Client: My target is a DUF2508 domain-containing protein from Bacillota: MPKTAAREQHVNASDLSPEQQKLLRDVLKAREEWRAAHSYFNNASDPALVDHAILLLEAAERKYMFLLKEAKAQGLTVDAF

My starting antibody Fv, numbered sequentially along each chain, is: VH: EVKLVESGGDLVKPGGSLKLSCAASGFSFDDYGMSWVRQTPDKRLEWVATINQDEDKPYYPDSVKGRFTISRDNAKNTLYLQIDSLKSEDTAIYFCARLTLTLGMDYWGQGTSVTVSS VL: DIVMTQSPATLSVTPGDRVSLSCRASQTVKHDLHWYQQKSHESPRLLIKFASRPESGIPSRFSGSGSGSDFTLSINSVEPEDVGVYYCQNSYDFPLTFGGGTKLEIK

Computed backbone of the complex, before any changes:
């Protein structure tokens, strides 16, 4: 997984509604969960664990992609990588 | 059906500039990162630019940094590559590709040909 | 930069042969390695992701193995339609890099 710098939202957090603030937190948490799932996959050596790790990675990707779409719909900018 | 169609390739002189376009259809364009990959006459593939799903975070290899500018217009479902200070080594077929979150390229366009000749 | 080295440069085979194409990385890419197929006059096509996961719609005769720095693409019974060039790609770190390709041809 290429390393990318975390990117803050282009708007001040105090300018966001409570719902937007929660969405931003959820997106950033999902990104960290996805990064963790990818790291787990990359460090798995047991074939049975590799199969498990890829399923976790795919699930994390789907959740993260969904939240990125929701954030975009509300004008929030997050670096996906 | 995912479709990517590149255009704008041309014969240009060294030092010139060119802007390539890639029209996307069949998927939600603004949900995906996008890349440009070129294939030189010797058939080697070289990644030259990536942009995230928003219009604001580009990535480049050192070989093209400062001369290439990737951009996208999500309202028009179009990806762009501005190529400045063209060199003979920029001669290639330029492909547009859809990028997965794990940086694989799961769909490619047909390519557009750029030839830099004095 | 992670250098991807593919061998052999050209592989001439008879239909039905089992073949193996090698890709080596200059440093570990763990499982972040993808394989592409490019047929004559066509664009590359994603074939195998994460070293070993076939993309949807890819014939079962294609498989990938390896991790770290040594990877193999295998075709267990080559068909004439498999003629083309095969590339591996690093996605572990920027810059994203491709191997030089292995040309598969029918003799």
């Amino acid at each position: 997984m290429p390393k990318t710098a975390a990117r803050e939202q282009h708007v001040n957090a105090s300018d966001l509604s409570p719902e937007q603030q929660k969405l931003l937190r959820d997106v950033l948490k999902a990104r960290e969960e996805w990064r963790a799932a990818h790291s787990y996959f990359n460090n798995a050596s047991d074939p049975a664990l590799v199969d498990h790790a890829i399923l976790l990675l795919e699930a994390a990707e789907r959740k993260y992609m969904f939240l990125l779409k929701e954030a975009k719909a509300q004008g929030l900018t997050v670096d996906a990588f | 059906e995912v479709k990517l169609v590149e255009s704008g390739g041309d014969l240009v002189k060294p030092g010139g500039s060119l802007k390539l376009s890639c029209a996307a259809s069949g998927f939600s364009f603004d949900d995906y990162g996008m890349s440009w990959v070129r294939q030189t006459p010797d058939k080697r593939l070289e990644w030259v630019a990536t942009i995230n799903q928003d219009e604001d975070k580009p990535y480049y290899p050192d070989s093209v940094k400062g001369r290439f500018t990737i951009s996208r217009d999500n309202a028009k479902n179009t990806l762009y590559l501005q190529i400045d200070s063209l060199k003979s080594e920029d001669t290639a077929i330029y492909f547009c590709a859809r990028l997965t979150l794990t940086l694989g390229m799961d769909y490619w366009g047909q390519g557009t040909s750029v030839t830099v000749s004095s | 930069d992670i250098v991807m080295t593919q061998s052999p440069a050209t592989l001439s085979v008879t239909p039905g042969d089992r073949v193996s194409l090698s890709c080596r990385a200059s440093q570990t890419v763990k499982h972040d390695l993808h394989w592409y197929q490019q047929k004559s006059h066509e664009s590359p096509r994603l074939l195998i992701k994460f070293a070993s996961r076939p993309e949807s719609g890819i014939p079962s005769r294609f498989s990938g193995s390896g991790s770290g720095s040594d990877f193999t693409l295998s075709i267990n019974s080559v068909e004439p339609e498999d003629v083309g060039v095969y590339y591996c790609q690093n996605s572990y770190d920027f810059p994203l890099t491709f191997g030089g390709g292995t040309k598969l041809e029918i003799k």

Consultant: Every structure and binding change here is a computational prediction, not a measurement.

Client: For the first round, say whether heavy-chain D54Y with light-chain H31R raises binding.

Consultant: It does, in the prediction, and this becomes the best design so far. The start has no reliable pose to compare. Now heavy-chain Tyr54 rests on target Thr77 and Val78, hydrogen-bonding to the Val78 backbone. Light-chain Arg31 lies against target Phe41 and bonds to the backbones of Phe41 and Ala44. Either mutation could be responsible.

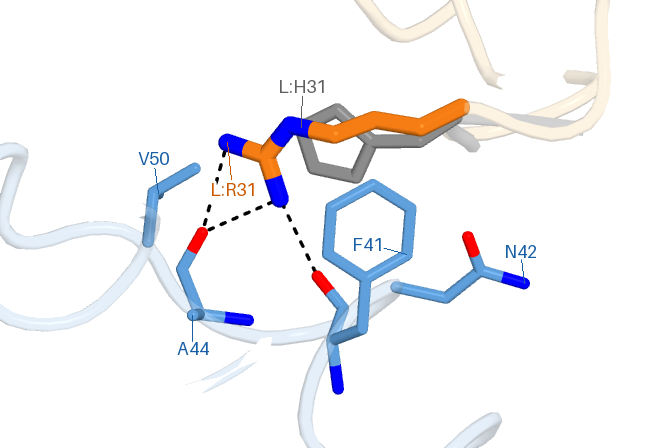
Light-chain H31R near target Phe41, Asn42, Ala44 and Val50, with the old side chain gray, the new orange and the target blue. Here and below, any dashes link polar atoms that lie close in one sampled model; some don't hold up in repeat predictions, and the text doesn't count them.

Client: If heavy-chain D31E and N52F were made, would binding suffer?

Consultant: Yes, predicted binding suffers badly, so both are dropped. Asp31 only grazes target Met65, Lys69 and Lys72, while Asn52 hydrogen-bonds to target Asp79 and touches Phe81. Phenylalanine cannot make that bond, but the variant has no dependable pose to confirm a cause.

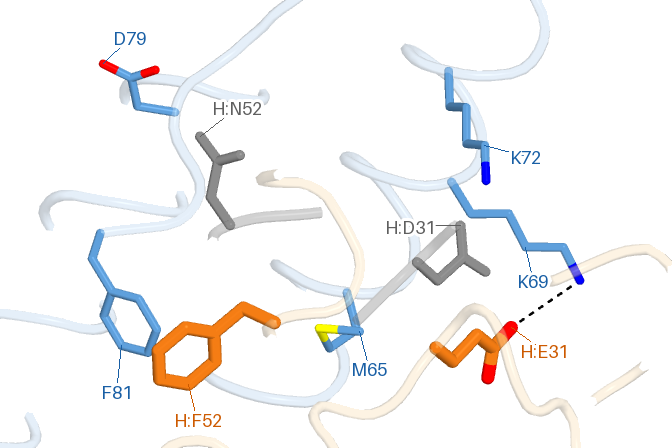
Heavy-chain D31E and N52F near target Met65, Lys69, Lys72, Asp79 and Phe81.

Client: Is heavy-chain P58E with L101M expected to enhance or reduce affinity?

Consultant: It is expected to reduce it, and neither stays. Pro58 has no lasting target contact, whereas Leu101 nestles against target Trp34, Glu61, Tyr64 and Met65. Flexible methionine may fit there less well, though the new pose is uncertain.

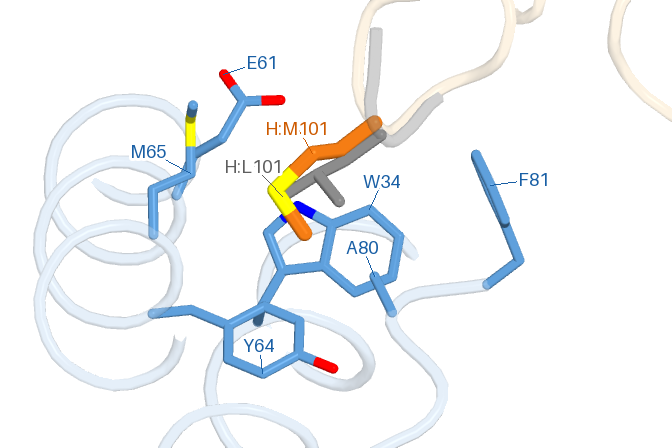
Heavy-chain L101M near target Trp34, Glu61, Tyr64 and Met65.

Client: Could heavy-chain D56P with light-chain F50L give a tighter hold?

Consultant: No, the modelled hold is looser, so the pair is dropped. Heavy-chain Asp56 makes no regular contact, and light-chain Phe50 covers target Phe41, Ile54 and Leu57. Without a trustworthy new pose, the loss is unexplained.

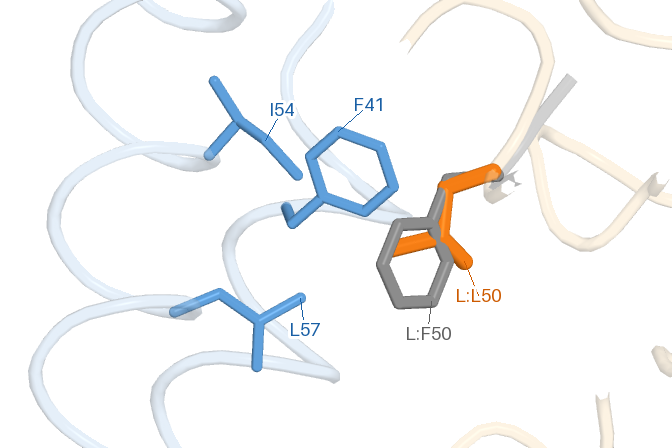
Light-chain F50L near target Phe41, Ile54 and Leu57.

Client: Would heavy-chain Q53N, E55R and L101M bind better or worse than the best design so far?

Consultant: Much worse, as predicted, and none stays. Gln53 bonds to the target's Val78 backbone, Glu55 has no stable contact, and Leu101 occupies the Trp34 patch. No clear pose emerges. L101M features in both recent losses involving that patch, but never alone.

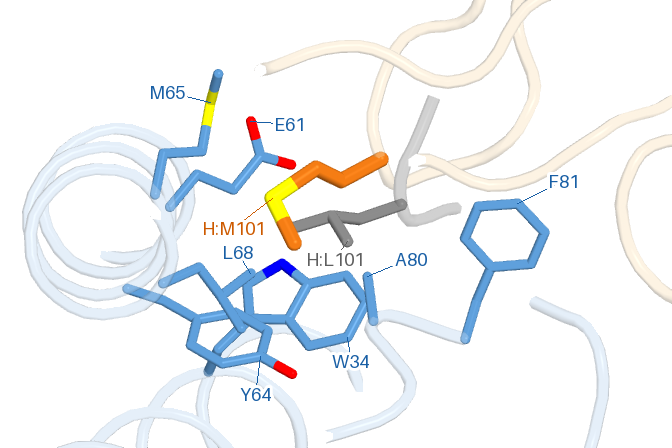
Heavy-chain L101M near target Trp34, Tyr64, Met65 and Leu68.

Client: After heavy-chain S28D and Q53N with light-chain F50L, does the binder attach better?

Consultant: Yes, it is predicted to attach far better, and all three carry forward. Heavy-chain Asp28 forms a salt bridge with target Lys69, where serine had no steady contact. The shorter Asn53 keeps the bond to the target's Val78 backbone and adds one to Ala80. Heavy-chain Tyr54 and Glu55 gain backbone bonds to target Asp79, although Lys57 loses its bridge there. Light-chain Leu50 retains only target Phe41. Q53N and F50L each appeared in a losing round, so a combination's result need not describe its members.

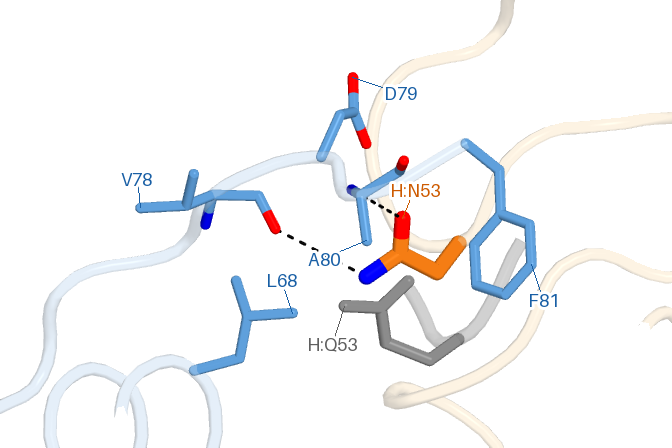
Heavy-chain Q53N near target Val78, Asp79 and Ala80.

Client: Say whether light-chain R31H with R53W raises binding.

Consultant: It doesn't; it lowers predicted binding, so both arginines stay. His31 still touches target Phe41 but lacks arginine's bonds to the Phe41 and Ala44 backbones. Trp53 adds contact with target Leu57 but gives up the Glu58 salt bridge. The extra packing apparently cannot replace those polar links.

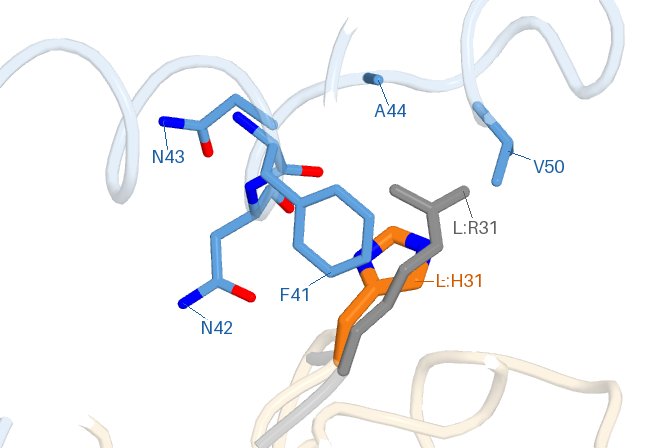
Light-chain R31H near target Phe41, Asn42 and Ala44.

Client: If heavy-chain N53Y and light-chain R53S were made, would binding suffer?

Consultant: Yes, severely in the model, and both are dropped. Heavy-chain Tyr53 reaches target Leu68 and Lys72 but loses the Ala80 bond, and its neighbours lose their backbone bonds to Asp79. Light-chain Ser53 touches only target Ile54, leaving light-chain Lys49 to pair with Glu58.

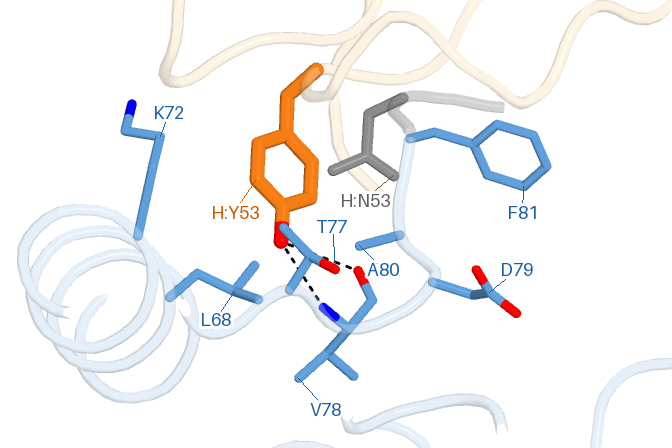
Heavy-chain N53Y near target Leu68, Lys72, Val78, Asp79 and Ala80.

Client: Is heavy-chain N53D expected to enhance or reduce affinity?

Consultant: It is expected to reduce it sharply, so Asn53 stays. Aspartate loses the bonds to the target's Val78 and Ala80 backbones, and heavy-chain Asp31 loses its bridges to Lys69 and Lys72. This lone mutation is telling: aspartate has asparagine's shape but cannot donate hydrogen bonds to backbone carbonyls, and target Asp79 probably repels it.

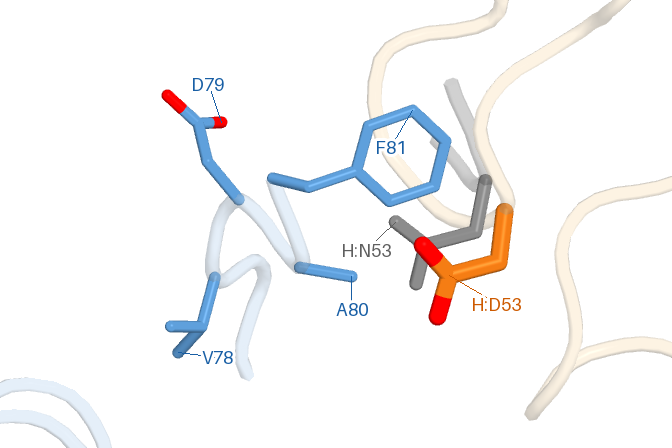
Heavy-chain N53D near target Val78, Asp79 and Ala80.

Client: Could heavy-chain D28Y, E55R and T102R give a tighter hold?

Consultant: No, the computed hold is far looser, and none stays. Asp28 bridges to target Lys69, Glu55 makes a backbone bond to Asp79 despite their like charges, and Thr102 touches His38. The bulkier replacements may crowd the interface, but the pose is too uncertain to tell.

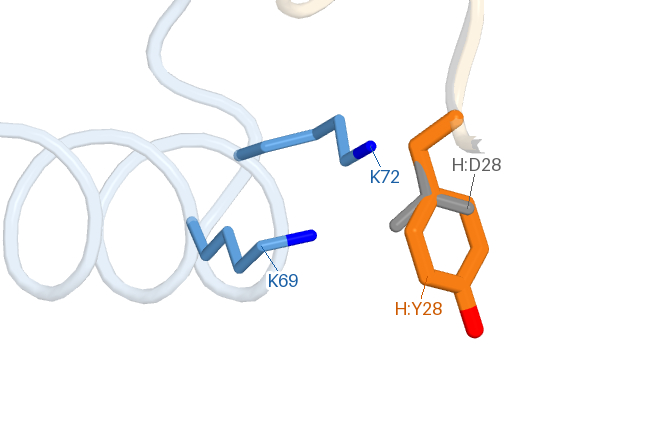
Heavy-chain D28Y, laid onto the earlier design's pose, near target Lys69 and Lys72.

Client: Would heavy-chain N53G with L101F bind better or worse than the best design so far?

Consultant: Far worse, by prediction, so both are dropped. Gly53 makes a backbone bond to target Lys72 but has no side chain to hold Val78 and Ala80. Phe101 keeps the Trp34 patch, trading target Phe81 for Leu68. Losing Asn53 could explain the drop, so phenylalanine's own effect is unclear.

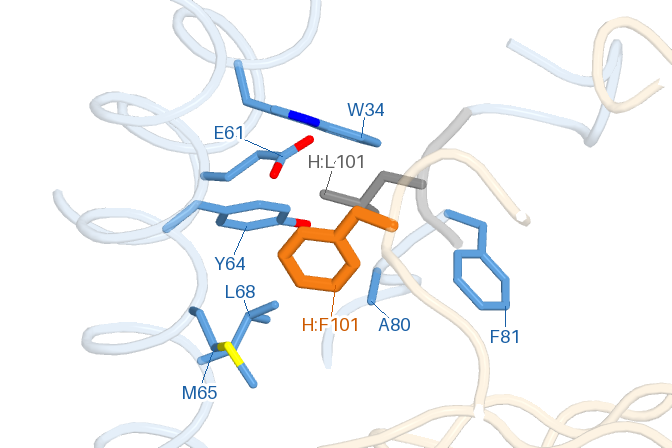
Heavy-chain L101F near target Trp34, Tyr64, Met65, Leu68 and Phe81.

Client: After heavy-chain Y54W with light-chain K49Y, does the binder attach better?

Consultant: No, it is predicted to attach much less well, and neither stays. Heavy-chain Tyr54 lies on target Thr77 and Val78, while Lys49, in the light-chain framework, just brushes Glu58. With no credible new pose, the contacts offer no explanation.

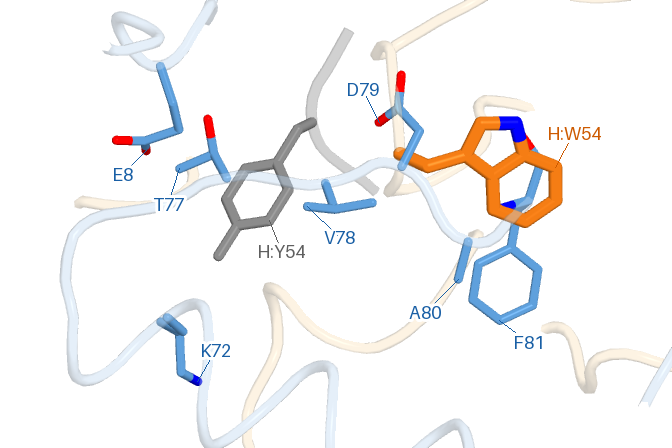
Heavy-chain Y54W, laid onto the earlier design's pose, near target Thr77, Val78 and Asp79.

Client: Say whether heavy-chain D31V raises binding.

Consultant: It does, in the model, and it carries forward. Asp31 forms salt bridges with target Lys69 and Lys72; valine instead packs against both and Leu68. Heavy-chain Asp28 also loses its Lys69 bridge. Exposed salt bridges can be worth little in water, and the leucine and the lysines' carbon stems probably suit a small nonpolar partner better.

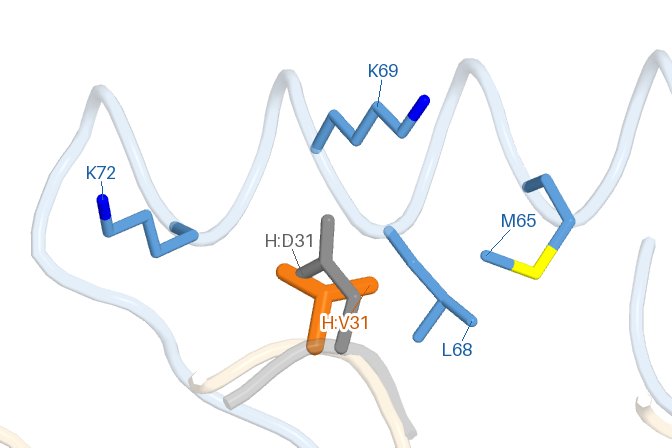
Heavy-chain D31V near target Met65, Leu68, Lys69 and Lys72.

Client: If heavy-chain L103M and light-chain R31S and F94E were made, would binding suffer?

Consultant: Yes, predicted binding suffers, so all are dropped. Heavy-chain Met103 keeps target Pro2 but loses Phe81. Light-chain Ser31 loses target Val50 and the bonds to the Phe41 and Ala44 backbones, and Glu94 gives up Pro2. Any of these could matter.

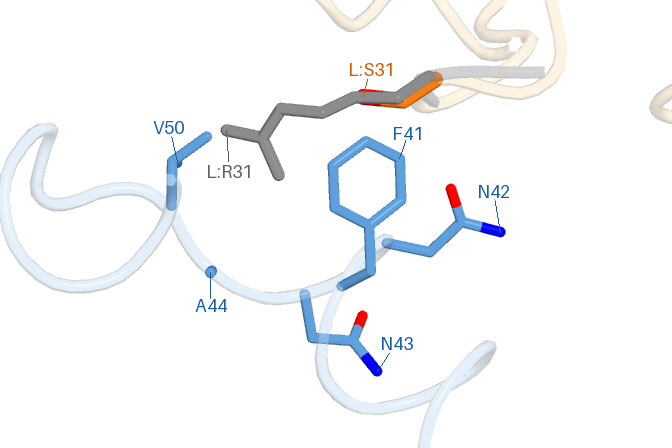
Light-chain R31S near target Phe41, Asn42, Ala44 and Val50.

Client: Is heavy-chain N52D with Y54N expected to enhance or reduce affinity?

Consultant: It is expected to enhance it, and both carry forward. Asn54 replaces tyrosine's packing on target Thr77 with hydrogen bonds to Lys72, Asp79 and the Val78 backbone. Heavy-chain Lys57 regains its Asp79 bridge. Asp52 still touches target Phe81 but loses the bond to its backbone and sits near the like-charged Asp79. The new polar network may outweigh that cost.

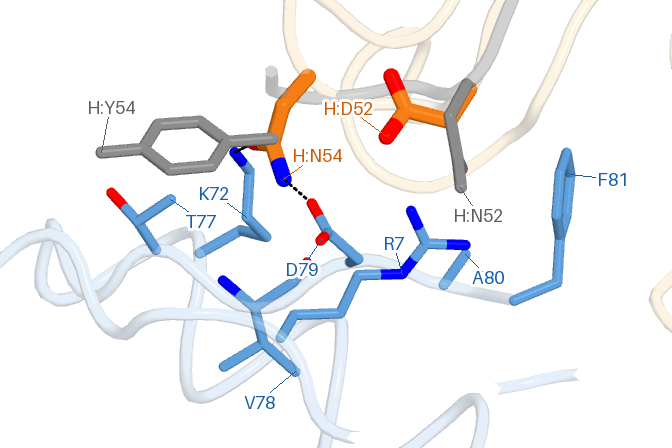
Heavy-chain Y54N and N52D near target Lys72, Thr77, Val78, Asp79 and Phe81.

Client: Could heavy-chain D30Q with light-chain D32L give a tighter hold?

Consultant: No, the predicted hold is much looser, and neither stays. Heavy-chain Gln30 touches target Lys72 as aspartate does. Light-chain Leu32 touches target His38 and Asn42 but cannot reproduce aspartate's hydrogen bonds to them and the Met1 backbone, making it the likelier cause.

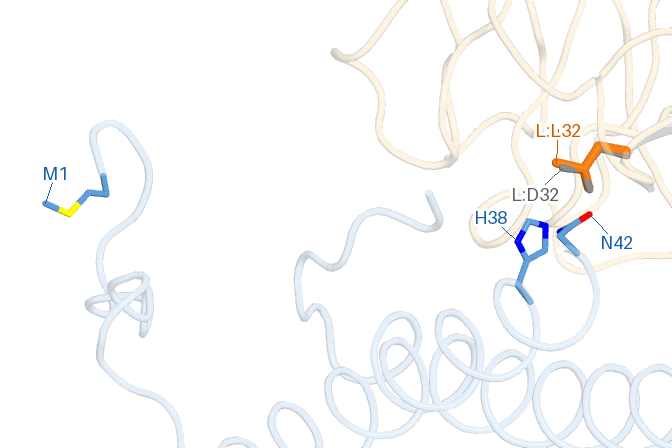
Light-chain D32L near target Met1, His38 and Asn42.

Client: Which design comes out best overall?

Consultant: The one with heavy-chain S28D, D31V, N52D, Q53N and D54N, plus light-chain H31R and F50L. It has a confident pose and is predicted to bind far better than the start: VH: EVKLVESGGDLVKPGGSLKLSCAASGFDFDVYGMSWVRQTPDKRLEWVATIDNNEDKPYYPDSVKGRFTISRDNAKNTLYLQIDSLKSEDTAIYFCARLTLTLGMDYWGQGTSVTVSS VL: DIVMTQSPATLSVTPGDRVSLSCRASQTVKRDLHWYQQKSHESPRLLIKLASRPESGIPSRFSGSGSGSDFTLSINSVEPEDVGVYYCQNSYDFPLTFGGGTKLEIK

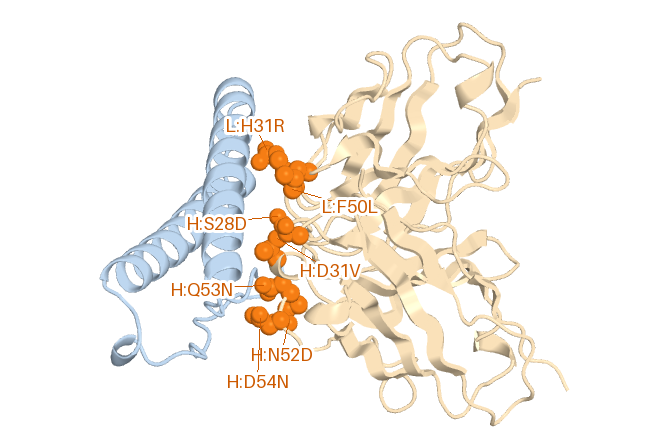
The final complex, with the target pale blue, the binder pale orange and side chains differing from the start as orange spheres.

Client: What does this target want from a binder?

Consultant: The predictions favor small hydrogen-bond donors against the target's Val78 to Ala80 loop, supplied by heavy-chain Asn53 and Asn54, with Lys57 countering Asp79. They favor compact nonpolar side chains nearby: heavy-chain Val31 on target Leu68 and its neighbouring lysines, Leu101 on the Trp34 patch, and Leu103 on Pro2 and Phe81.

On the light chain, they favor Arg31 reaching the target's Phe41 and Ala44 backbones, Asp32 bonding to Met1, His38 and Asn42, and Arg53 pairing with Glu58.

They argue most clearly against an acid at heavy-chain 53, and more tentatively against tyrosine or glycine there, or trading the light chain's polar links for packing. Only Asn53 and Val31 on the heavy chain are supported by single mutations; the rest is inferred from combinations.